Interviewer: What surface does this minibinder cover on its target, a phosphoglycerate mutase family protein from Pseudoramibacter alactolyticus?

The target sequence: MRVIIMRHGETVGNVERRYLGKSESPLTPAGAATGAAMAKWLAAMDAECKIDRIYTSPRQRTRQAADRASARLARPVTVCDHLREMDFGIFDGLTAEEAEAKAPAIWQRWLADFSHYRLPCGESADDVMGRARQFLDRVWESGDASIVVITHGGVARSLLTALLALPPEAGWHFEIPLGGFAVVDCADGYGILKSLGQVDNNQ

The starting binder, 77 residues long: MISIAELEKVYKKRLAFFEVLSERLKRDGDEDAEKLEKAIKEYKEVYEKYKGDPEEYEKEQLKKYEFFMKIAIRLWI

Designer: It covers a hydrophobic patch formed by the target's W110, L111, F114 and W172, with charged R7, R17, R157 and E175 around it. The binder's third helix supplies most of the contacts. Every structure and binding effect here is a computed prediction, not a measurement.

Interviewer: What do the binder replacements E66L and W76Y do together?

Designer: In helix 3, E66 rests against the target's L111, and W76 against its F114, G154, R157 and W172. Predicted affinity is higher, making this mutant the best design so far. L66 reaches the target's Q108, L111 and A112, while Y76 packs on R157 and W172 and hydrogen-bonds to the W172 backbone. Leucine plausibly suits that largely nonpolar spot better than glutamate, but either replacement could be responsible.

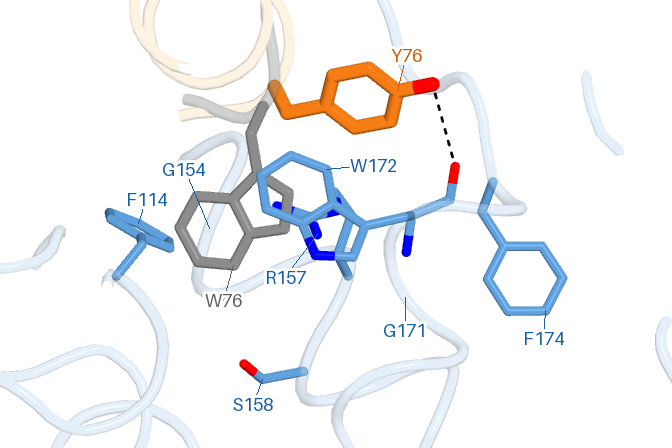
W76Y near target F114, R157 and W172, with the old side chain gray, the new one orange and target residues blue. Throughout, dashed lines are the polar contacts of just the one model drawn; a bond that most other predictions lack is treated as absent in the text.

Interviewer: Keeping both, what about R24Q?

Designer: R24, in helix 1, lies against the target's E175 and near its positive R7. The calculation shows no real preference, so the replacement is dropped. Glutamine still touches E175, suggesting that a positive charge is optional here.

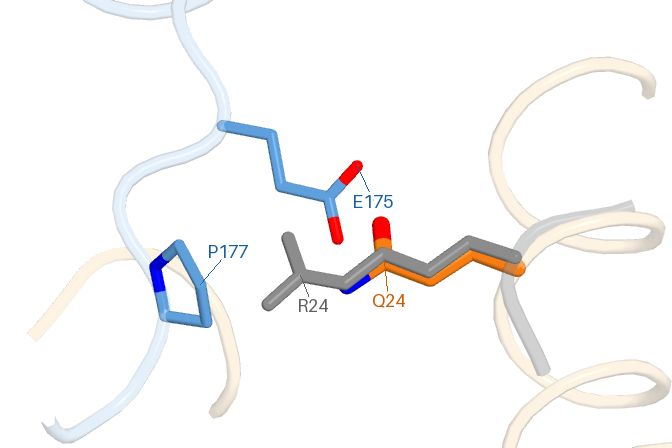
R24Q beside target E175 and P177.

Interviewer: And R24K with D32R?

Designer: Besides changing R24, this alters a helix 2 aspartate that forms a salt bridge with the target's R17. Predicted affinity is about the same, and neither is kept. K24 pairs with E175, while R32 lies against R17 despite their like charges. The new salt bridge may offset the lost one.

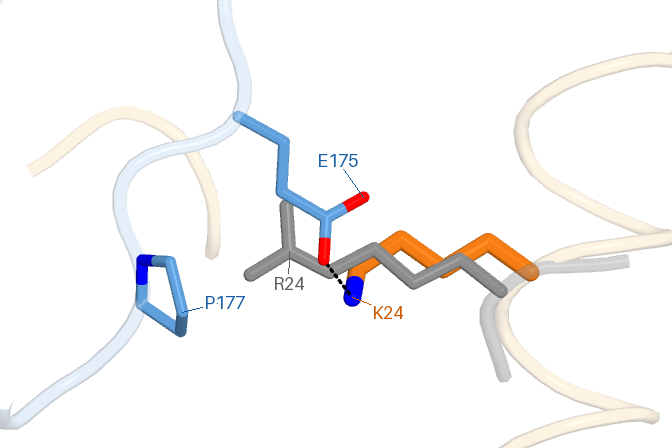
R24K beside target E175 and P177.

Interviewer: How does R27K with I73V fare?

Designer: R27, in helix 1, pairs with the target's E175, and I73, in helix 3, sits against its Y19, W110 and F114. The mutant is expected to bind about as well, and is set aside. K27 has no lasting contact, but V73 keeps isoleucine's partners, so a smaller branched side chain seems to fit.

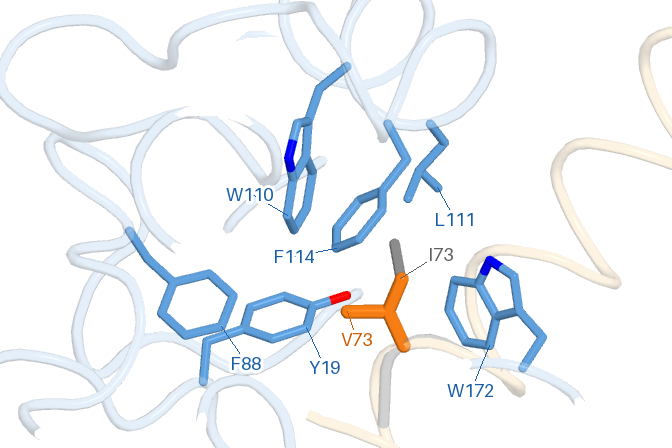
I73V among target Y19, W110 and F114.

Interviewer: Suppose I4E is combined with Y76W, restoring the tryptophan?

Designer: I4, in helix 1, makes no steady target contact; Y76 touches the target's R157 and W172. Predicted affinity holds level, so I4 and Y76 stay. E4 also makes no contact, while W76 spreads onto M86, F114 and G154. Either aromatic appears acceptable, which hints that L66 accounts for the earlier gain.

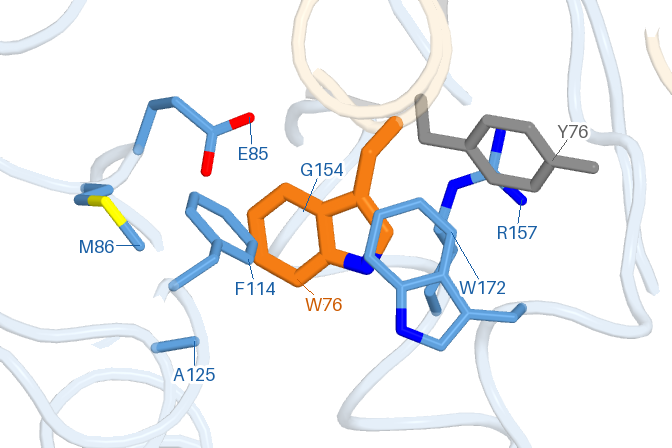
Y76W among target M86, F114, G154, R157 and W172.

Interviewer: What about R24N?

Designer: This shortens the side chain lying against the target's E175. It is neither favored nor disfavored by the calculation, and R24 remains. Asparagine hydrogen-bonds to E175, perhaps making up for the salt bridge that the binder's R27 loses.

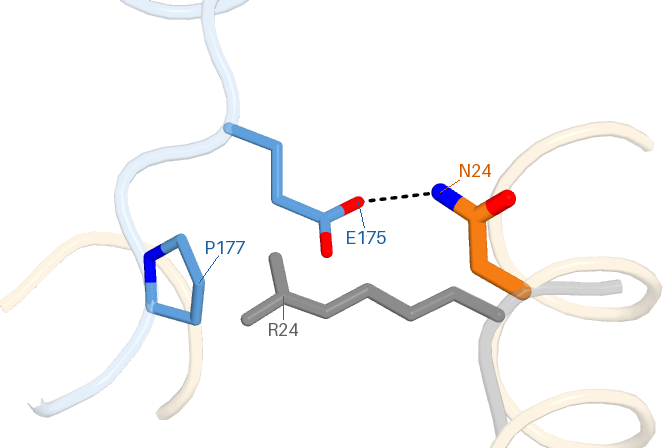
R24N beside target E175 and P177.

Interviewer: What happens with E23K?

Designer: E23 sits in helix 1 without a steady target contact. The mutant is expected to be a stronger binder and becomes the best design so far. K23 makes no steady contact either, and Y76 stops packing on the target's R157, so the contacts don't explain the gain. A longer-range charge effect is possible.

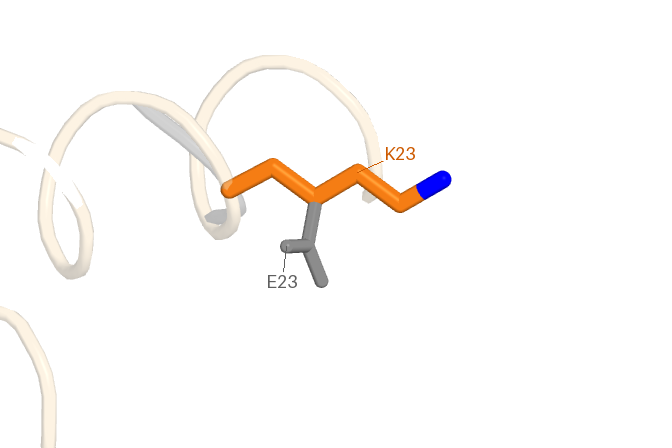
E23K, with no target residue close enough to be drawn.

Interviewer: With K23 carried forward, what do R24E and E31Y do?

Designer: In this design, R24 forms a salt bridge with the target's E175, and the loop residue E31 forms one with its R17. Predicted affinity is lower, so both are discarded. E24 puts negative charge beside E175, Y31 only grazes R17, and the binder's D32 loses its pairing with R17 too. Repulsion and lost salt bridges could both contribute.

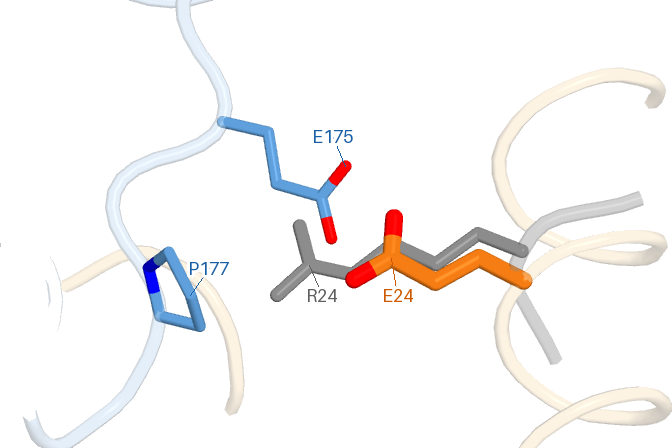
R24E beside target E175 and P177.

Interviewer: And R24K together with I73F?

Designer: R24 pairs with the target's E175, while I73 nestles against its W110 and F114. The calculation strongly disfavors this mutant. K24 keeps the salt bridge and F73 adds contacts with L111 and W172, but the binder's R27, D30 and D32 lose their salt bridges. Since K24 is tolerated in another pairing, the likelier culprit is the bulky ring shifting the binder, though it isn't tested alone.

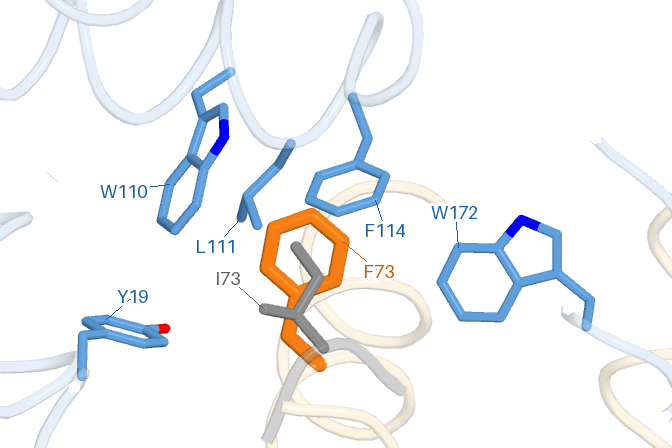
I73F among target W110, L111, F114 and W172.

Interviewer: Back on the best design so far, what about F17M with L62F?

Designer: The binder's F17, in helix 1, leans on the target's W172, and L62, in helix 3, just brushes its Q108. Predicted affinity is essentially unchanged, and neither is adopted. M17 loses the W172 contact and F62 remains marginal, suggesting that the ring at binder position 17 is dispensable.

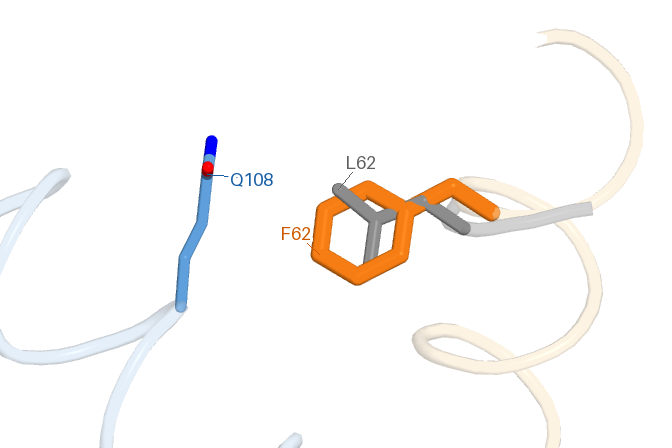
L62F near target Q108.

Interviewer: What does K35E do?

Designer: K35, in helix 2, has no lasting contact with the target. The calculation is indifferent, so lysine stays. Glutamate makes no contact either, which probably explains why reversing the charge matters so little.

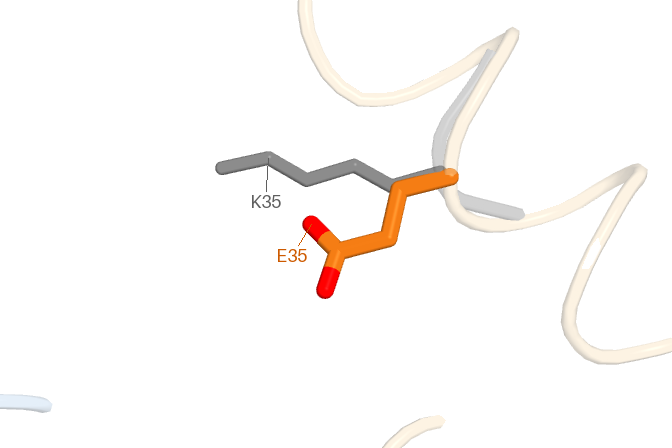
K35E, with no target residue near enough to be drawn.

Interviewer: How about F17L with D32L?

Designer: The binder's F17 touches the target's W172, and D32 pairs with the target's R17. This mutant is expected to be a weaker binder and is dropped. L17 loses W172, and L32 scarcely reaches R17. Earlier mutants tolerate losing each interaction, so the cost may come from losing both, or from leucine itself fitting poorly.

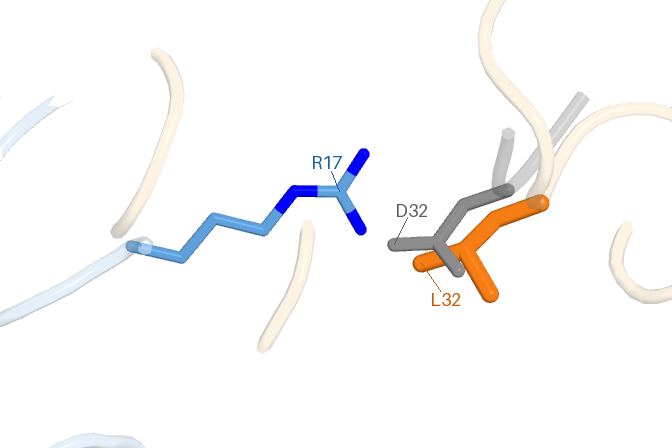
D32L beside target R17.

Interviewer: And I77L, at the binder's C-terminus?

Designer: I77 tucks against the target's E85, F88, F114 and G154. Predicted affinity stays about level, and isoleucine is retained. L77 covers much the same site, touching M86 in place of G154, and its backbone hydrogen-bonds to R7. The site seems to accept either aliphatic shape.

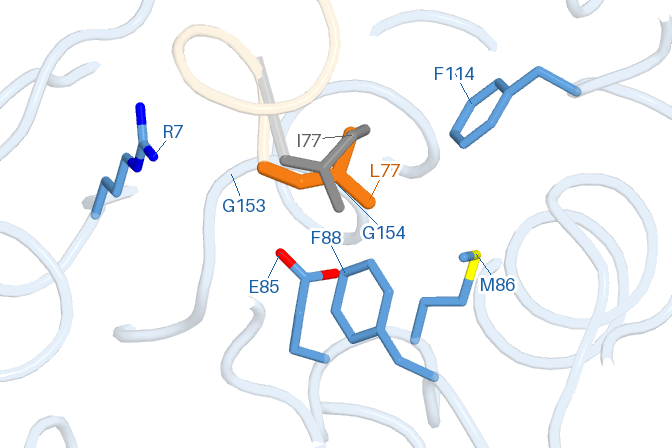
I77L among target R7, E85, M86, F88 and F114.

Interviewer: What comes of M69L?

Designer: M69, in helix 3, lies against the target's W172. Predicted affinity is much lower, so methionine stays. L69 loses W172 and only skims L111. Methionine's long, flexible side chain probably reaches the tryptophan ring where branched leucine cannot.

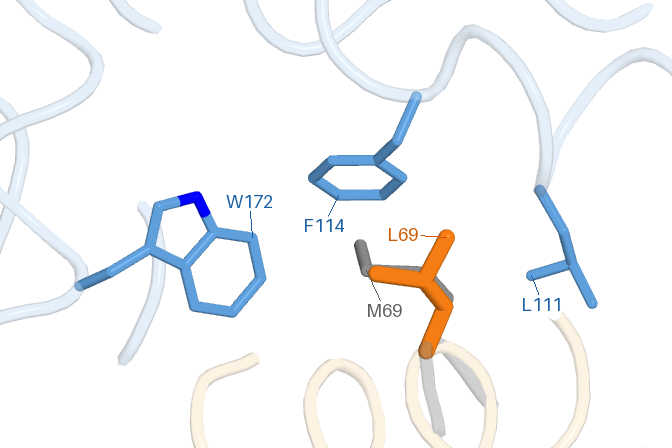
M69L near target L111, F114 and W172.

Interviewer: What about D30Y?

Designer: D30, in the loop after helix 1, forms a salt bridge with the target's R17. The replacement is disfavored by the calculation. Tyrosine packs against R17 but cannot balance its charge, which likely accounts for the loss.

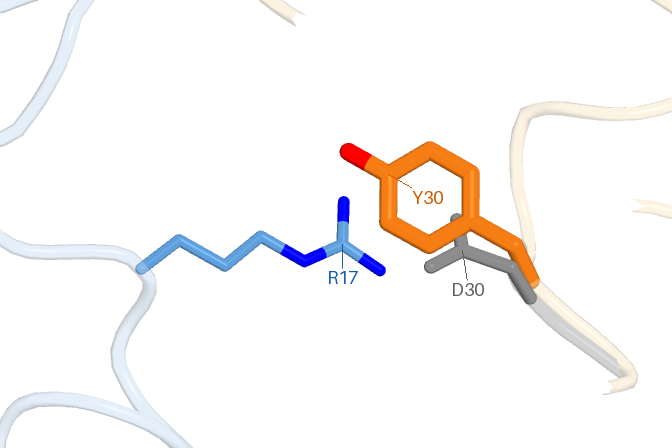
D30Y beside target R17.

Interviewer: Which design comes out best overall?

Designer: The one carrying E23K, E66L and W76Y. It is expected to be a stronger binder than the start, and its interface is modelled with confidence.

Its sequence: MISIAELEKVYKKRLAFFEVLSKRLKRDGDEDAEKLEKAIKEYKEVYEKYKGDPEEYEKEQLKKYLFFMKIAIRLYI

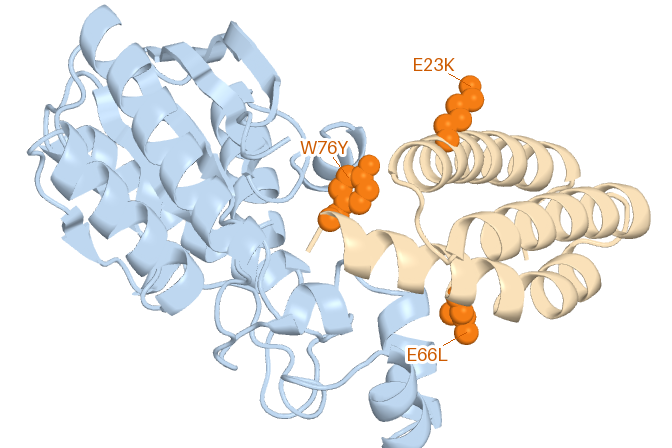
The final complex, with the target pale blue, the binder pale orange and side chains differing from the start as orange spheres.

Interviewer: So what does this target want from a binder?

Designer: The predictions favor a well-fitted hydrophobic face on helix 3: methionine at 69 against the target's W172, leucine at 66 by its L111, and isoleucine or valine at 73 against its W110 and F114. Position 76 takes tyrosine or tryptophan, and 77 isoleucine or leucine.

Around that core, they favor acidic residues at binder positions 30 to 32 facing the target's R17, most clearly D30, and a positive or neutral polar residue at 24 facing its E175. Lysine at 23 is favored for reasons the contacts don't reveal.

Avoid leucine at 69 and tyrosine at 30. On evidence from paired replacements only, also be wary of phenylalanine at 73, glutamate at 24, and hydrophobic side chains at 31 or 32.